# Reshaping a nanobody against ribosomal protein uL29

The target was uL29, a protein of the large ribosomal subunit, from Candidatus Paceibacterota. Nothing here was measured: every structure and every effect on binding was predicted.

Target sequence: MKRKDITELRAKNQTELMKMQADLQMELAKIRMERVAGKLANTRLVATLSDDLARIKTVLGQLAIATEQKETK

Starting nanobody: QVQLVESGGGLVQPGGSLRLSCAASGFTSSIDYMAWFRQAPGKEREGVSWLNLGYTLTTYVDSVKDRFTISRHNANNTVYLQMNMLKPEDTAIYYCAASRGSQIKHLVSSYDYWGQGTQVTVSS

Co-folded model of the target and the binder:
């Protein structure tokens, strides 16, 4: 993943990141079903999407912490 | 040399349909994703639809779900975007993009190859 991609990802707001997370979760679920059925040609893609999803989750967690600190009243 | 060429744009009335084409040539290795992005006047370029070529998996931005369909022609490396029930808010320049390798597909920076764009205008 390129450095400019990380910069763009961190510039997304929470709503956008949640939509991206949901979309990748759905794609990963479909690809995992293809693997179970023995139809998966590119097993690298499961690992790749899992890594991308983890990066999105990390940014979402950072935003949630910042939001909670501002809303502690 | 890698080239993406869009076609099929035009002027259409609300409720109408258009089919965009993206012809890809010059690629020497596999492409993981092909995608359509659009840019309306005064707005940032946004993702519309994504096609995972390895598994023929399609995704769409919520605003176009059930109206737009992304597809590919296996024989000629052409990707299509069928746009139905068009609305004035769909007015934009539509860009085809391609990505090799692992990247978060939603990001503009994930795509190194872009077409020149084709105008879609939805107006009475």

Residues are numbered sequentially along each chain, without an antibody numbering scheme.

The nanobody began on a mostly helical surface. In CDR3, Ile104 nestled against target Met1, Leu9, Asp52 and Ile56, Lys105 formed salt bridges with target Asp23 and Glu27, and residues 106 to 109 ran from the target's Met20 region to its Asp5 and Glu8. Binder Tyr33 and Asn52 hydrogen-bonded to target Glu27, with CDR2's Tyr55 and Leu57 alongside.

Each mutant was built on, and compared with, the best design so far, called the parent. Mutations always refer to the nanobody.

## 1. Positions 57 and 104

Leu57His + Ile104Leu had essentially no effect on predicted binding. His57 kept leucine's contacts with target Glu27 and Lys30, reached Met26, and hydrogen-bonded to Asp23 and Lys30. Leu104 touched the same residues as its isomer. Elsewhere, binder Asp32 lost a salt bridge to target Arg44, perhaps offsetting the gains. Neither mutation was kept.

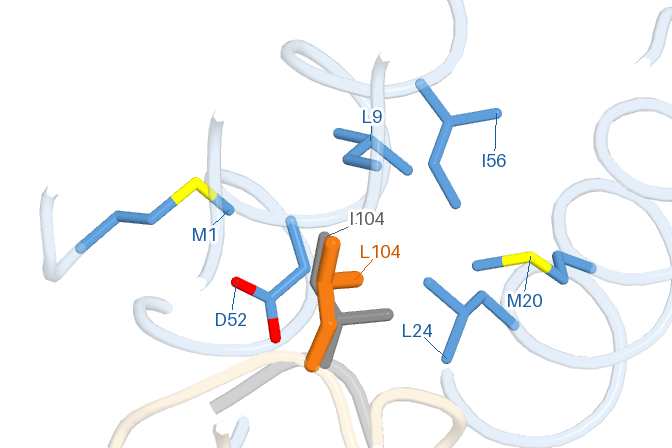
Ile104Leu among target Met1, Leu9, Asp52 and Ile56, with the old side chain gray, the new one orange and target residues blue. Here and below, any dashes link polar atoms that lie close in one sampled model; the description keeps to bonds found in a majority of the models.

## 2. Positions 55, 57 and 112

The predicted outcome for Tyr55Phe + Leu57Asn + Asp112Gly was a gain over the parent. Tyr55 had touched target Ile31, Leu40 and Leu45 and hydrogen-bonded to the Asn42 backbone. Lacking the hydroxyl, Phe55 lay along Glu27, Lys30, Ile31 and Glu34, where an isoleucine and the carbon stems of charged side chains offer a greasy surface.

Asn57 stayed against target Glu27 and hydrogen-bonded to Lys30, while Gly112 gave up a salt bridge to target Lys2. No single mutation could be credited, and all three were carried forward.

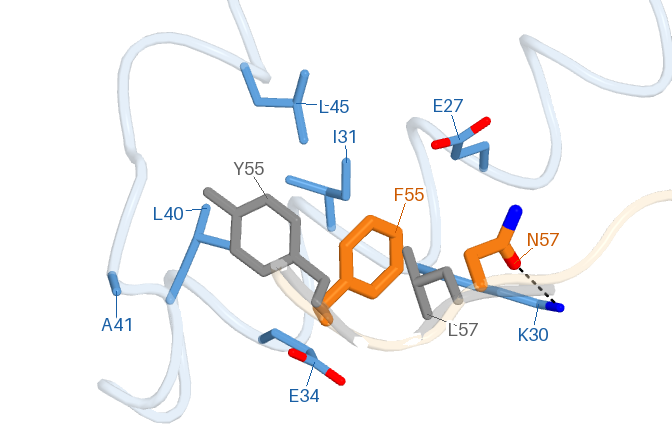
Tyr55Phe and Leu57Asn near target Glu27, Lys30, Ile31 and Glu34.

## 3. Positions 57, 107 and 108

Asn57Asp + Leu107Ile + Val108Ile made for a far worse predicted binder. No reliable complex emerged, so only the parent's contacts offered clues. Asp57 would put a negative charge beside target Glu27, and isoleucine's earlier branch might fit poorly where Leu107 rested on target Asp5, Glu8 and Leu9. The parent stayed.

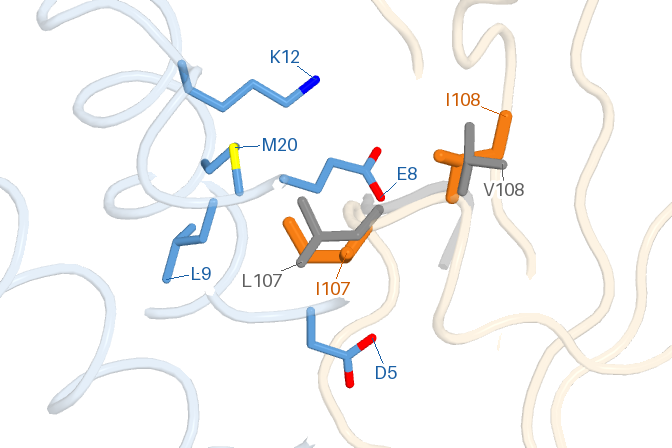
Leu107Ile and Val108Ile, overlaid on the parent's pose, near target Asp5, Glu8 and Leu9.

## 4. Positions 57 and 107

With Asn57Ser + Leu107Asn, the nanobody was predicted to bind much more loosely, and its placement was uncertain. Serine may have been too short to reach target Lys30, while Asn107 put a polar amide where leucine had covered target Leu9. Both were dropped.

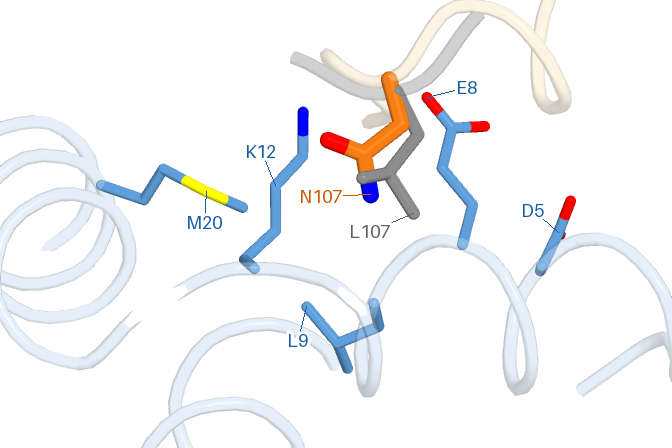
Leu107Asn, overlaid on the parent's pose, beside target Asp5, Glu8 and Leu9.

## 5. Positions 103, 104 and 109

The Gln103Phe + Ile104Val + Ser109Ala variant performed far worse than the parent in the predictions, with no trustworthy pose. Gln103 had only grazed the target. Valine, however, shortened the side chain lying against target Leu9 and Ile56, and alanine removed the hydroxyl that bonded to target Asp5 and Glu8. Either loss could have mattered, as could the bulky new ring.

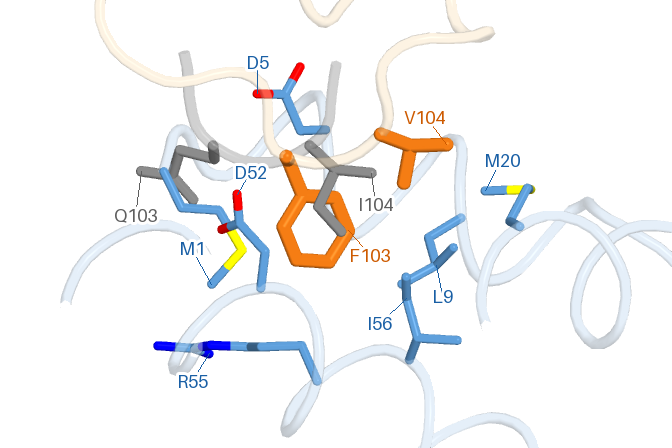
Ile104Val and Gln103Phe near target Met1, Leu9, Asp52 and Ile56.

## 6. Positions 33, 55 and 103

With Tyr33Lys + Phe55Ser + Gln103Ile, affinity was expected to fall sharply. The nanobody shifted position. Lys33 paired with target Asp52, replacing tyrosine's hydrogen bond to Glu27, and Ser55 traded the ring's broad contact for a hydrogen bond to target Glu34. Ile103 remained peripheral, and binder Asn57 lost its hold on target Glu27 and Lys30. The new polar links apparently did not repay the lost packing.

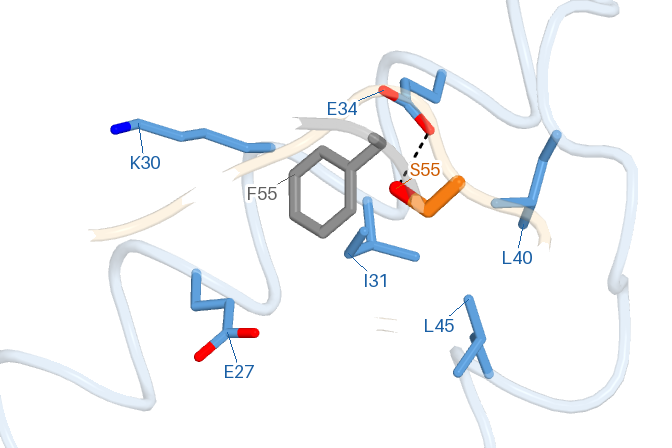
Phe55Ser beside target Glu27, Lys30, Ile31 and Glu34.

## 7. Positions 32, 55 and 103

Asp32Thr + Phe55Leu + Gln103Thr greatly weakened predicted binding and left no dependable pose. Asp32 and Gln103 had only brushed the target, and leucine kept position 55 hydrophobic, so the contacts did not explain a loss this large.

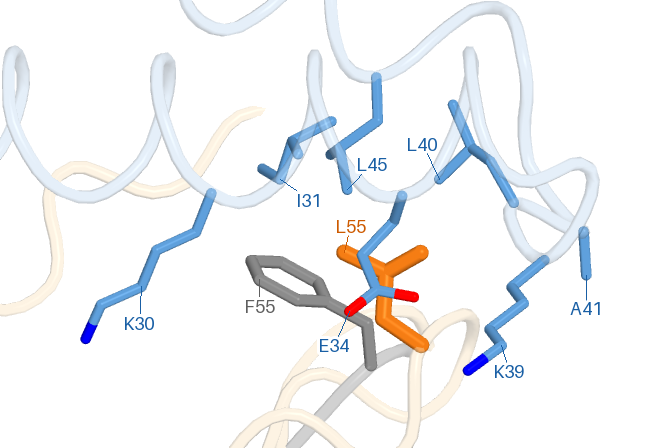
Phe55Leu near target Lys30, Ile31, Glu34 and Leu40.

## 8. Positions 32, 33 and 55

The computed outcome for Asp32Gln + Tyr33Asn + Phe55Thr was a heavy loss. The complex could not be modelled with confidence. Small polar side chains had replaced both Tyr33, on target Glu27, and Phe55, over target Ile31, which plausibly stripped away too much contact surface.

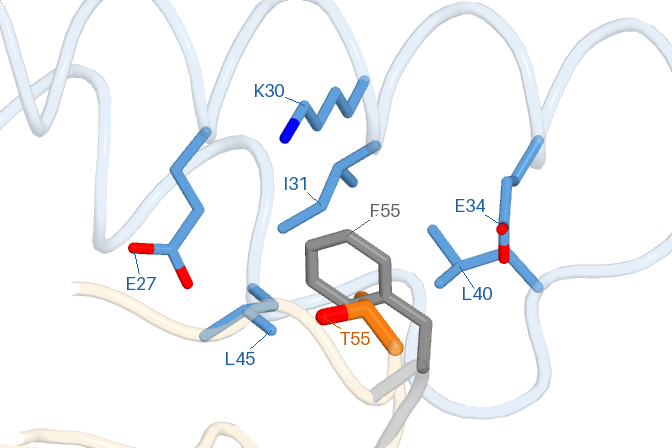
Phe55Thr, overlaid on the parent's pose, near target Glu27, Lys30, Ile31 and Glu34.

## 9. Positions 106 and 108

His106Tyr + Val108Pro produced a much poorer predicted binder, without a convincing pose. His106 had fitted against target Met20 and Leu24 while hydrogen-bonding to Asp23, an arrangement the longer tyrosine might not match. Val108 had bonded to target Glu8 through its backbone, and proline has no backbone NH to donate.

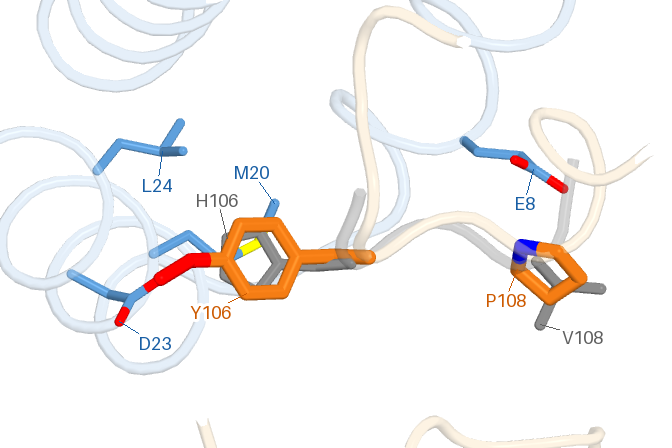
His106Tyr and Val108Pro with target Glu8, Met20, Asp23 and Leu24.

## 10. Positions 32, 107 and 108

Carrying Asp32Phe + Leu107Ile + Val108Pro, the nanobody was expected to hold the target far more loosely. Again there was no reliable placement. Asp32 had been marginal, so suspicion fell on the other two mutations, which altered both the side-chain packing and the backbone at target Glu8. The parent remained mutant 2.

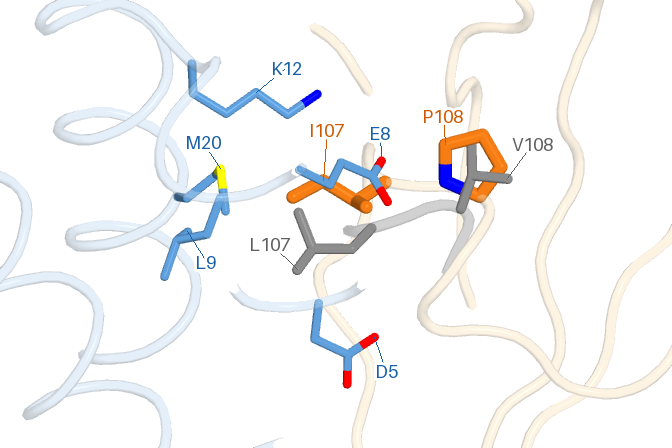
Leu107Ile and Val108Pro, overlaid on the parent's pose, near target Asp5, Glu8 and Leu9.

## 11. Positions 55 and 57

The Phe55Ile + Asn57Phe variant outperformed the parent in the predictions. Ile55 kept the contacts with target Lys30, Ile31 and Glu34 but released Glu27. Phe57 gave up asparagine's hydrogen bond and spread across target Met26, Glu27 and Lys30. Binder Tyr60 gained a backbone hydrogen bond to target Lys19, while Thr59 and Lys105 lost their polar links to target Asp23.

Broader nonpolar coverage of this helix probably outweighed those losses. The pair was carried forward together.

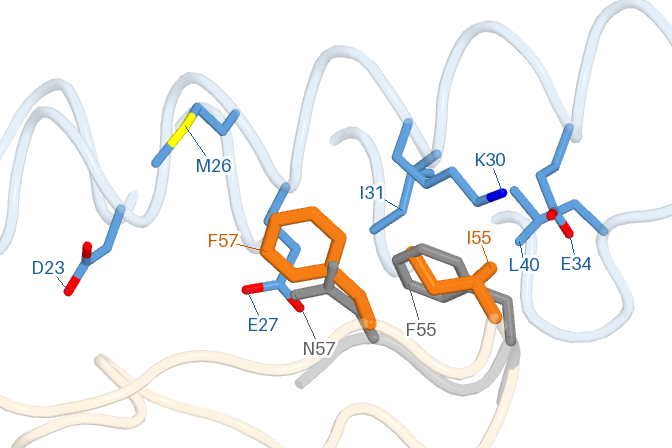
Phe55Ile and Asn57Phe along target Met26, Glu27, Lys30, Ile31 and Glu34.

## 12. Positions 105, 106 and 107

With Lys105Arg + His106Glu + Leu107His, predicted affinity dropped steeply, and no credible pose remained. Arginine preserved the charge facing target Glu27 but added bulk. Glu106 placed an acid next to target Asp23, and His107 brought a polar ring to the acidic Asp5 and Glu8 patch where leucine had covered Leu9. Charge repulsion and poorer packing were both plausible causes.

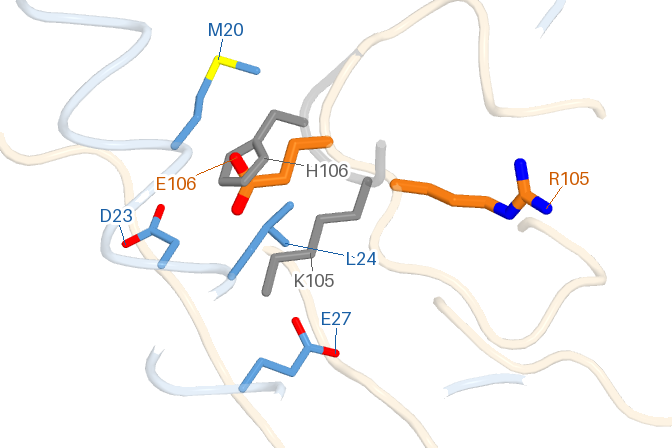
His106Glu and Lys105Arg, overlaid on the parent's pose, near target Met20, Asp23, Leu24 and Glu27.

## 13. Positions 55 and 57

Ile55Tyr + Phe57Leu weakened predicted binding. These were the starting residues, and Tyr55 again reached target Leu45 and the Asn42 backbone, while Leu57 touched only Glu27. Neither now covered target Met26 or Lys30. Binder Thr59 and Lys105 recovered their links to target Asp23, but Tyr60 lost its bond to Lys19. This supported the idea that covering the helix mattered more, and the parent was kept.

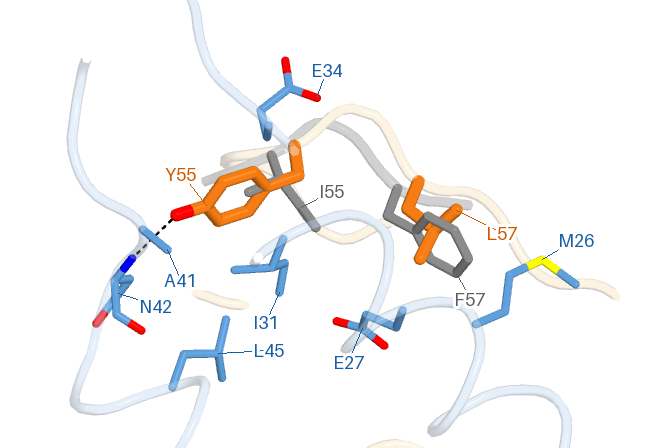
Ile55Tyr and Phe57Leu near target Met26, Glu27, Ile31, Asn42 and Leu45.

## 14. Positions 107 and 110

The modelled result for Leu107Asn + Ser110Asp was a large loss, with no dependable complex. Asn107 again removed the hydrophobic contact with target Leu9. Ser110 had only skimmed target Asp5, but an aspartate there could have been repelled by it.

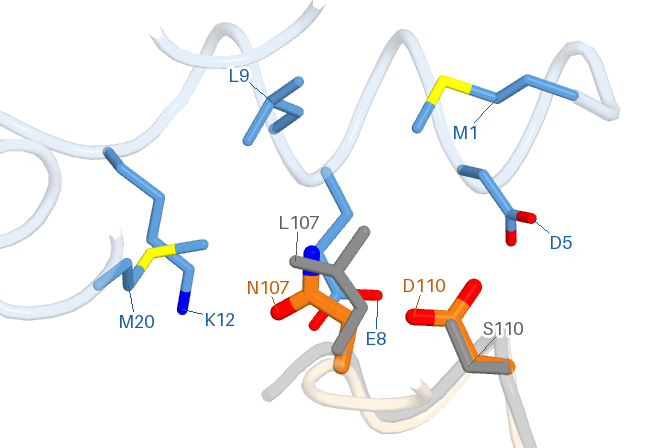
Leu107Asn and Ser110Asp, overlaid on the parent's pose, near target Asp5, Glu8 and Leu9.

## 15. Positions 104, 105 and 106

Ile104Leu + Lys105Ala + His106Tyr made for a far weaker predicted binder. Leu104 lost touch with target Leu9. Ala105 made no lasting contact, forfeiting lysine's salt bridge to target Glu27 and its packing on Leu24. Tyr106 still touched target Met20 and Asp23, but lost the hydrogen bond and Leu24. Since Leu104 had been tolerated in mutant 1, the other two were the likelier causes.

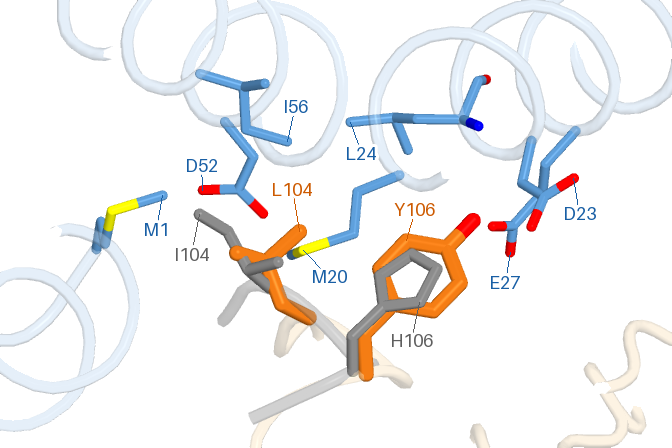
Ile104Leu and His106Tyr with target Met1, Met20, Asp23, Leu24 and Ile56.

## 16. Positions 33, 55 and 109

With Tyr33Phe + Ile55Val + Ser109Thr, the nanobody was predicted to bind more loosely. Without its hydroxyl, Phe33 lost the hydrogen bond to target Glu27 and scarcely reached it. Val55 kept Ile31 and Glu34 but swapped packing on target Lys30 for a backbone hydrogen bond. Thr109 held target Glu8 but no longer bonded to Asp5. These small losses probably added up, and none of the mutations was kept.

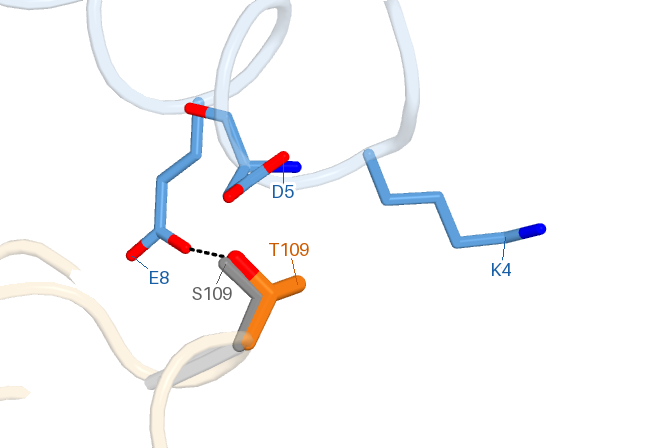
Ser109Thr beside target Lys4, Asp5 and Glu8.

## The final design

Mutant 11 was the best overall, differing from the start by Tyr55Ile + Leu57Phe + Asp112Gly. It was predicted to bind far better than the starting nanobody, with moderate confidence in the modelled interface.

Final nanobody: QVQLVESGGGLVQPGGSLRLSCAASGFTSSIDYMAWFRQAPGKEREGVSWLNLGITFTTYVDSVKDRFTISRHNANNTVYLQMNMLKPEDTAIYYCAASRGSQIKHLVSSYGYWGQGTQVTVSS

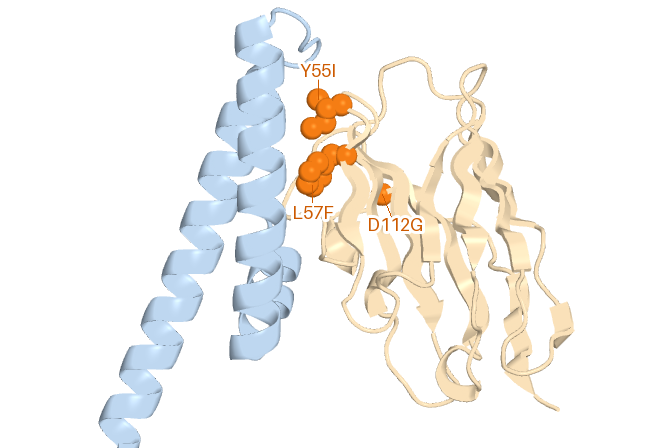
The final complex, with the target pale blue, the nanobody pale orange and side chains that differ from the start as orange spheres.

## What this target wants

In CDR2, the predictions favored nonpolar coverage of the target helix from Met26 to Glu34, best supplied by Ile55 paired with Phe57. Beside them, they favored keeping Tyr33, whose hydroxyl joined Asn52 in bonding to target Glu27.

In CDR3, they favored the original residues 104 to 109. That meant isoleucine or possibly leucine at 104 against target Leu9 and Ile56, lysine at 105 for Glu27, and histidine at 106 for Asp23. It also meant leucine at 107 over Leu9, a backbone NH at 108 for Glu8, and serine at 109 for Asp5 and Glu8. The salt bridge from position 112 appeared dispensable.

The predictions disfavored small polar residues at 33 and 55, proline at 108, and new acids facing target Asp5, Asp23 or Glu27. Every mutant that replaced Leu107 fared far worse. Mutations always came in groups, however, so these preferences are inferences from combinations.